# Substitutions in a minibinder against an HTH LysR-type domain-containing protein

Target sequence: MDMNIQKYIAFVKTVELGSFTKAADVLNYSQSGISRMINDLEKEWNITLLERNRAGLRLTSDGLNIFPLAKKLYEEYEAVQHRLEELSGIQTGIIRIGTFSSVATHWLPQLMRDFQKDYPNIQFELLLGDYDEIEKWIVNGRVDFGFLRLPTLPDLQVQYIEQDELKVILPENHPLANFSQISLQDLYDLPFILLEKDGNSDITRLLHKMNFSPNVQFTTWDDYAIMAMVEKGLGISILPSLILERIPYHLVIKDLDVPAFRKIGLAYKEKRMLSLASKKFIEGLKLAL

Starting binder: MSEELRELLREAFERQMEFLGRIFREELVDPFADDEDAPPFRLEIYGYSKAGFEKPIEIVRVR

Predicted starting complex, target first:
Amino acid sequence: MDMNIQKYIAFVKTVELGSFTKAADVLNYSQSGISRMINDLEKEWNITLLERNRAGLRLTSDGLNIFPLAKKLYEEYEAVQHRLEELSGIQTGIIRIGTFSSVATHWLPQLMRDFQKDYPNIQFELLLGDYDEIEKWIVNGRVDFGFLRLPTLPDLQVQYIEQDELKVILPENHPLANFSQISLQDLYDLPFILLEKDGNSDITRLLHKMNFSPNVQFTTWDDYAIMAMVEKGLGISILPSLILERIPYHLVIKDLDVPAFRKIGLAYKEKRMLSLASKKFIEGLKLAL
Amino acid sequence: MSEELRELLREAFERQMEFLGRIFREELVDPFADDEDAPPFRLEIYGYSKAGFEKPIEIVRVR
């Protein structure tokens, strides 16, 4: 039996990501290289681990029996590598972060610049998406950790970071711009643009809590698209305060007359699976925020 | 989704990516511009939420 750990890693990542191509990208191999390593493993073991169908790749019966053990072996291999980094210090590597626009725009640039001063040979990858995408990337190993609205999936380890206020946004010449604060009742019958994807947005939670049903004309999950729509006079909206800093749109931003917040956290599968570089970055984030 | 709305959403995404890239270039370039011994730094940004990009849409390098 050939004890090549790279073949186990190729197998585990291909299963978790559902694609030879995605596993190749994460592991920095060609797609054909990943496929060959898995074929070699199947030949060595004289079993079939994976099969293709019209829905994509899936585990065979034998693959289902082996995968949990192969995954544990991979995880312990990674733990050894991370422990060696702790003993010898951070030298090079890539930190992969799943994030949404507020954090990417307003927190990460300074945090990464400060980290660069201490760890100049570390590279970053940022994957910009919505909360559900980021959760999937964490679970599938596409990112090392990610920023999310709390609460998250129960199997993720989570650290609270900050709360972020929800604000009303208006076109520049809107009559409500003269108010110091806006009540939800003031928004009744106004054309409303809702930040929403699957019924669980921060704004929808606020509206349900307050038993208020605005006149929703448009729905999107895209903060900048909402700002563009409001700037063009298609309606008004409520957005988190953090994304409204230094925006390239001409808007009026007003406080609500009730407390309205989202909670932002940082999540990963398991702390022991984080590289030393990732642990140091997260430690620095907590000190700065 | 109308074609006009789809175009507005695409333009908003592109503006956001340009703005994000500019912020990182400003934060990561200026402190080391005159220091020949400054270590290299590289950032790759991938946009997945609206357009499904899996390749970098912004690469920032610092000397």
């Amino acid at each position: 039996m050939d004890m090549n750990i790279q073949k186990y890693i190729a197998f585990v990542k291909t299963v978790e990501l559902g694609s030879f191509t995605k596993a190749a990208d994460v592991l920095n191999y060609s797609q054909s290289g990943i496929s060959r390593m898995i074929n070699d493993l199947e030949k060595e073991w004289n079993i079939t681990l994976l099969e293709r169908n019209r829905a994509g790749l899936r585990l065979t019966s034998d693959g289902l029996n082996i995968f949990p053990l192969a995954k544990k072996l991979y995880e312990e291999y990674e733990a050894v590598q991370h422990r060696l980094e702790e003993l010898s210090g951070i030298q090079t590597g890539i930190i992969r972060i799943g994030t949404f626009s507020s954090v990417a725009t307003h927190w990460l640039p300074q945090l990464m610049r400060d980290f660069q001063k201490d760890y100049p040979n570390i590279q970053f990858e940022l994957l910009l998406g919505d909360y559900d995408e980021i959760e999937k990337w964490i679970v599938n190993g596409r990112v090392d950790f990610g920023f999310l609205r709390l609460p998250t999936l129960p199997d993720l380890q989570v650290q609270y970071i900050e709360q972020d206020e929800l604000k009303v946004i208006l076109p520049e010449n809107h009559p409500l711009a003269n108010f110091s604060q806006i009540s939800l009742q003031d928004l009744y019958d106004l054309p409303f643009i809702l930040l929403e994807k699957d019924g669980n947005s921060d704004i929808t939670r606020l509206l349900h809590k307050m038993n208020f049903s605005p006149n929703v004309q448009f729905t999107t999950w895209d903060d900048y698209a909402i700002m563009a729509m409001v700037e063009k006079g298609l309606g008004i909206s409520i957005l988190p305060s953090l994304i409204l800093e230094r925006i390239p749109y001409h808007l009026v931003i007003k406080d609500l007359d009730v407390p309205a917040f989202r909670k932002i956290g940082l999540a990963y599968k398991e702390k022991r699976m984080l590289s030393l570089a990732s642990k140091k970055f997260i430690e620095g984030l907590k000190l700065a925020l | 989704m109308s074609e006009e709305l789809r175009e507005l959403l695409r333009e908003a995404f592109e503006r956001q990516m340009e703005f994000l890239g500019r912020i990182f270039r400003e934060e990561l370039v200026d402190p080391f511009a005159d220091d020949e011994d400054a270590p290299p730094f590289r950032l790759e940004i991938y946009g997945y939420s609206k357009a499904g990009f899996e390749k970098p849409i912004e690469i920032v390098r610092v000397r």

All structures and binding outcomes here were computed, not measured.

## A12I and E54I

The first mutant combined A12I and E54I, and the binder's predicted hold on the target loosened. Helical A12 had nestled against the target's Y224 and A225, while E54, on the second strand, had no steady contact. The mutant could not be placed reliably. Isoleucine may have been too bulky for alanine's niche, though neither substitution was tested alone.

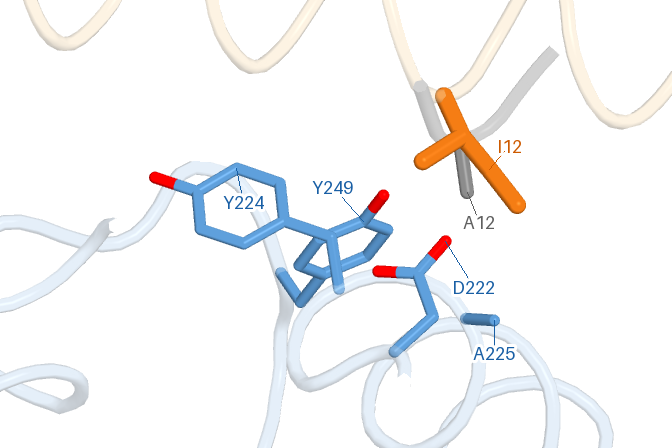
A12I, overlaid on the earlier pose near target Y224 and A225, with the old side chain gray, the new one orange and target residues blue. These views use one predicted model apiece and draw its polar contacts as dashes; the text counts only contacts that most of the models share.

## E44R and V62E

Carrying E44R and V62E, the binder formed a far stronger predicted interaction than the starting design. On the first strand, E44 had made backbone hydrogen bonds to the target's F124 and L126, but sat near the like-charged E125. Arginine kept those bonds and removed the apparent repulsion, a plausible source of the gain. V62E, in the tail, gave up a faint touch on target Q116. Both substitutions were carried forward as the new incumbent.

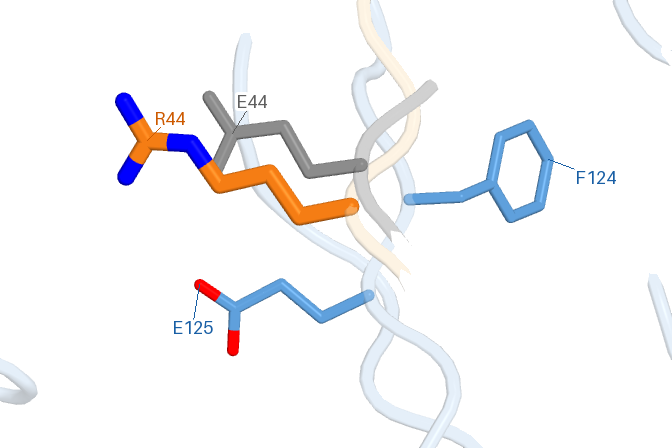
E44R beside target F124 and E125.

## L5I and R61E

L5I with R61E was a probable large impairment of modelled binding. Helix position 5 still rested on the target's F218 and M229, but second-strand position 61 lost its hydrogen bond to target Q116. That loss offered the more visible explanation, although isoleucine's branching might also have strained the helix.

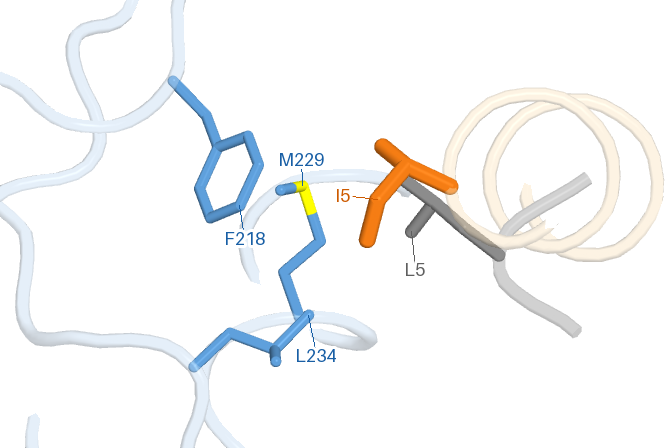
L5I among target F218, M229 and L234.

## L8F and E27G

With L8F and E27G, predicted affinity fell sharply. In the helix, L8 had lain against the target's A228 and K232, while E27 had leaned on P109 and Q110 and formed a salt bridge with R113. No dependable pose emerged. Glycine removed the bridging side chain and tends to destabilize helices, either of which could have mattered.

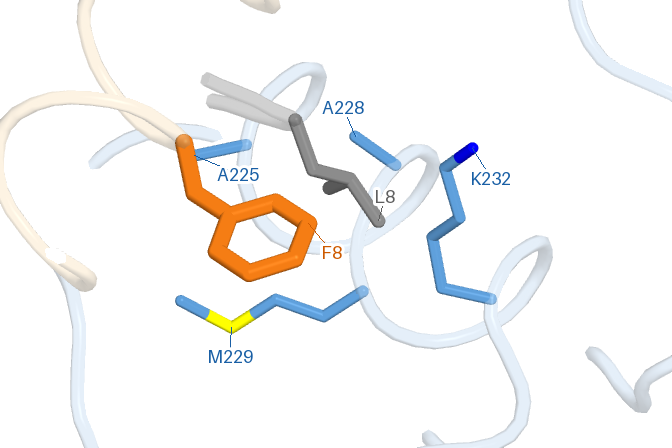
L8F near target A225, A228, M229 and K232.

## Q16V and K50Y

The next change was Q16V with K50Y, and the computed hold became far looser. Valine preserved helix position 16's contact with the target's Y224, but tyrosine at loop position 50 lost lysine's contact with W221. The binder's L8, A12 and R15 also shed contacts, suggesting that the helix had shifted.

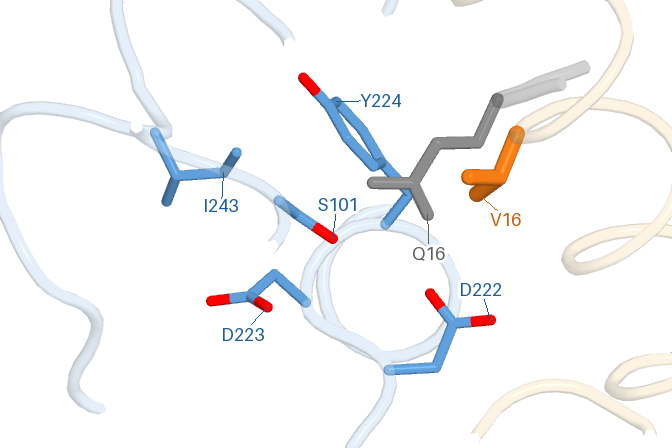
Q16V near target S101, D222 and Y224.

## A51G and P56T

Carrying A51G and P56T, the binder was predicted to interact more strongly than the incumbent. Neither original residue had steady target contact. Glycine in the loop just grazed the target's W221, and threonine on the second strand stayed clear. Elsewhere, binder L9 met W221 and binder E26 gained a salt bridge to R246, while L5 and L8 lost some packing. The direct contacts explained little; a more flexible loop or a more regular strand may have helped the binder settle. This mutant became the incumbent.

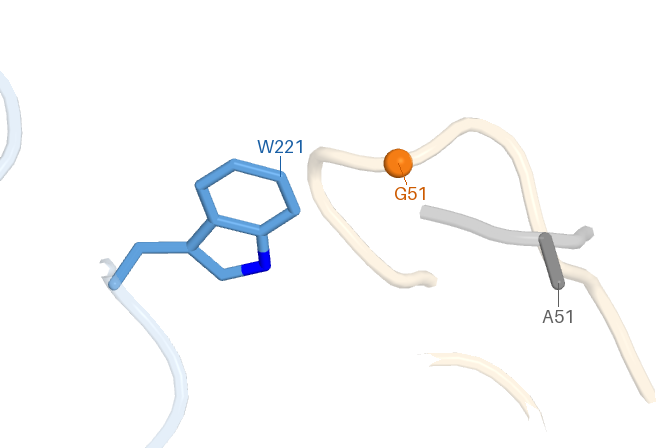
A51G near target W221, with the old binder overlaid on the new pose.

## L9W and L43F

L9W with L43F was a probable severe setback for computed binding. Tryptophan extended helix position 9's contacts from the target's W221 to T220 and A225. Phenylalanine at strand position 43 kept leucine's partners, M112, F124 and L126. However, the salt bridge from binder E26 to target R246 disappeared. One or both larger side chains may have nudged the binder out of place.

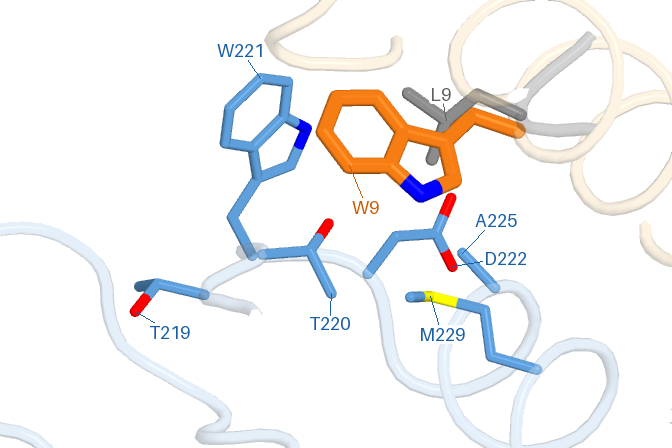
L9W near target T220, W221 and A225.

## L8A and F41A

With L8A and F41A, expected affinity dropped steeply. L8 had covered the target's A225 and M229, and F41, on the first strand, had fitted against M112, Q116 and F124. Neither alanine kept a steady contact. Lost hydrophobic packing was the likely cost, though its division between the sites was unknown.

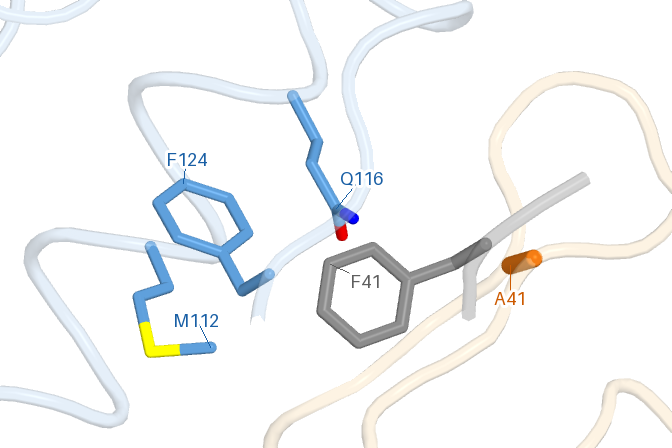
F41A beside target M112, Q116 and F124.

## M17Q and E27A

This mutant introduced M17Q and E27A into the helix, and the modelled hold was much looser. M17 had only brushed the target's L128, whereas E27 had formed the salt bridge to R113. The mutant's placement was uncertain. Alanine suits helices, so the missing glutamate side chain was a likelier cause than helix disruption, but a polar residue at 17 could also have disturbed the fold.

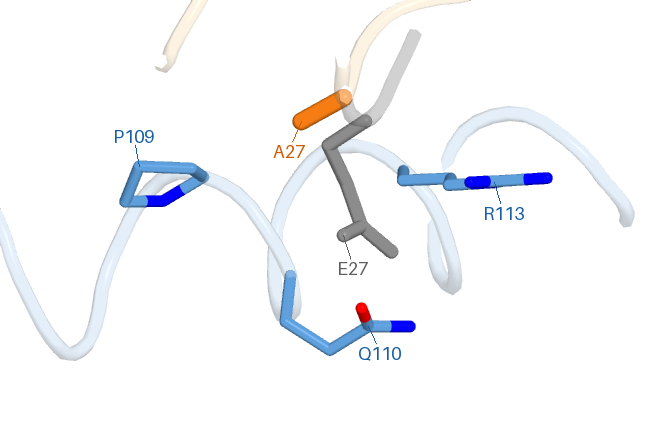
E27A near target P109, Q110 and R113.

## M1K and L8F

Carrying M1K and L8F, the binder's predicted interaction roughly matched the incumbent's, and the incumbent was retained. The N-terminal residue lost a marginal touch on the target's W221. Phenylalanine at 8 kept target M229 and traded A225 for A228 and K232. This patch seemed to tolerate a larger hydrophobic group, which pointed to E27G as the main problem in the earlier L8F mutant.

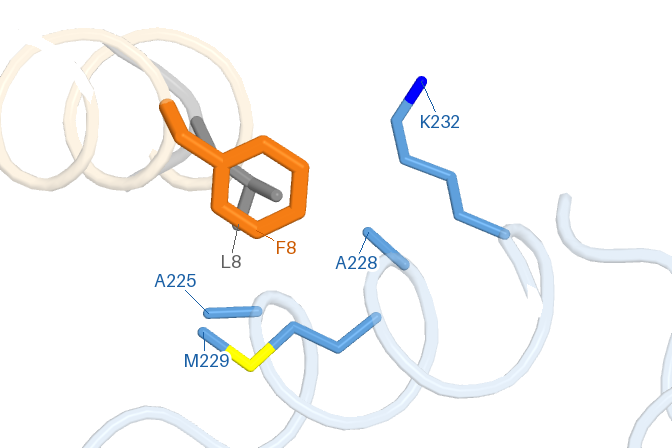
L8F beside target A225, A228, M229 and K232.

## F24W and Y46E

F24W with Y46E probably impaired binding heavily in the model. Helical F24 had sat among the target's A104, L108, P109, M112 and L126; tryptophan stayed there and hydrogen-bonded to the A104 backbone. Glutamate at strand position 46 kept the backbone bonds to target L126 and L128 but lost tyrosine's packing on E125. An acid near E125, crowding by tryptophan, or both could have accounted for the decline.

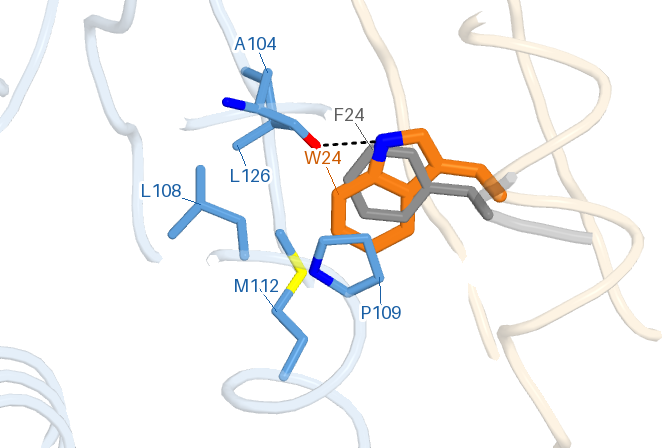
F24W among target A104, L108, P109, M112 and L126.

## M1L and Y46D

With M1L and Y46D, predicted affinity fell a long way, and no trustworthy pose resulted. M1 had scarcely reached the target, while Y46 had lain across its E125 and L127. Aspartate, a poor strand former, again put negative charge near E125. Since removing M1 had seemed harmless before, position 46 was the stronger suspect.

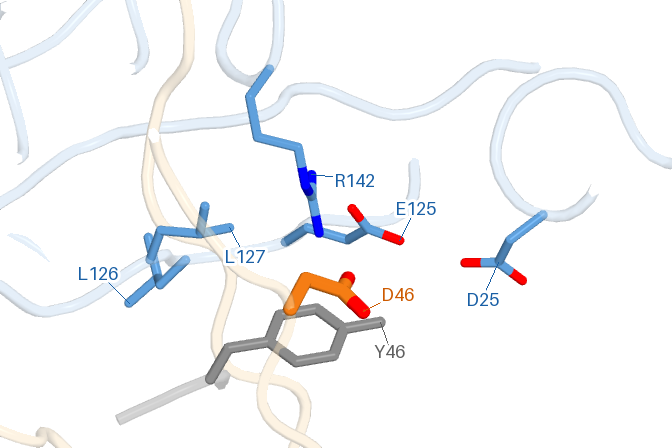
Y46D, overlaid on the earlier pose near target E125, L126, L127 and R142.

## E27M and F41E

The change here was E27M with F41E, and the expected hold loosened greatly. Methionine kept contact with the target's P109 and made a backbone hydrogen bond to R113, but could not form the salt bridge. Glutamate at 41 left target M112 and F124, only skimming Q116 and P120. Losing either the charge pair or the hydrophobic anchor could have contributed.

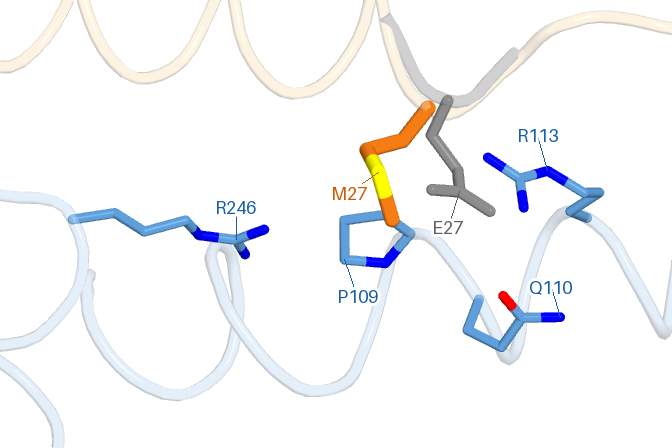
E27M near target P109, Q110, R113 and R246.

## E27R and Y48S

Carrying E27R and Y48S, the binder formed a weaker predicted interaction than the incumbent. Arginine retained packing on the target's P109, Q110 and R113 and hydrogen-bonded to Q110, but replaced the salt bridge with like charges. Serine at strand position 48 lost tyrosine's contact with target W137 and the backbone bond to L128. The preserved packing at 27 may explain why the decline was milder than in the other mutants at that position.

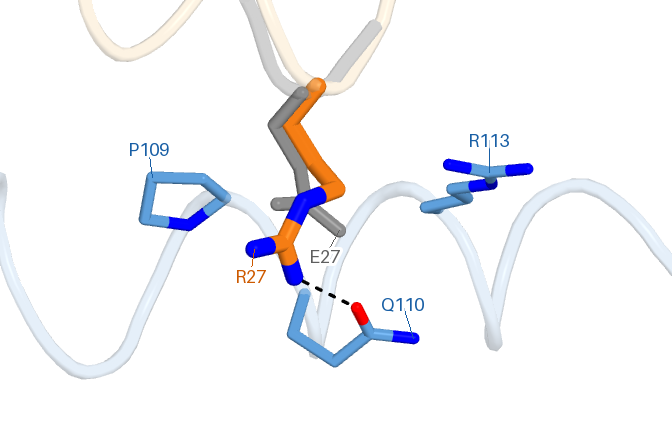
E27R beside target P109, Q110 and R113.

## The resulting design and what the target favors

The best design carried E44R, A51G, P56T and V62E. It had a confidently modelled interface and was predicted to bind far better than the start.

Final binder: MSEELRELLREAFERQMEFLGRIFREELVDPFADDEDAPPFRLRIYGYSKGGFEKTIEIVRER

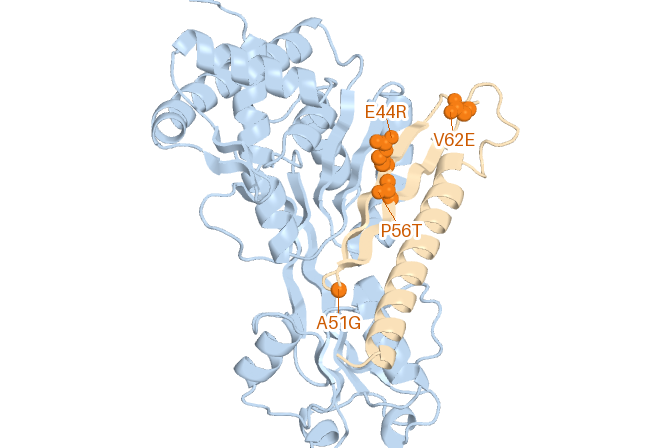
The final complex, with the target pale blue, the binder pale orange and side chains that differ from the start as orange spheres.

The predictions favored a binder strand, residues 42 to 48, paired through its backbone with the target's F124, L126 and L128. Near target E125, they preferred arginine at 44 and tyrosine at 46 to acidic residues. Aromatic F41 and Y48 covered the target's M112/F124 patch and W137, respectively, and R61 hydrogen-bonded to Q116.

Along the helix, they favored a sizeable hydrophobic residue at 8, a small one at 12, and glutamates at 26 and 27 facing target R246 and R113. F19, L20, I23, F24 and L28 covered the target surface from A104 to R113. Q16 hydrogen-bonded to target S101, and loop residue K50 paired with target D130.

The changes to avoid were extra bulk at 9, 12, 24 or 43, acids at 44 or 46, and loss of E27, F41 or R61. Because substitutions always came in pairs, these preferences remain inferences, best supported at 27, 41 and 46, where different replacements each accompanied weaker predicted binding.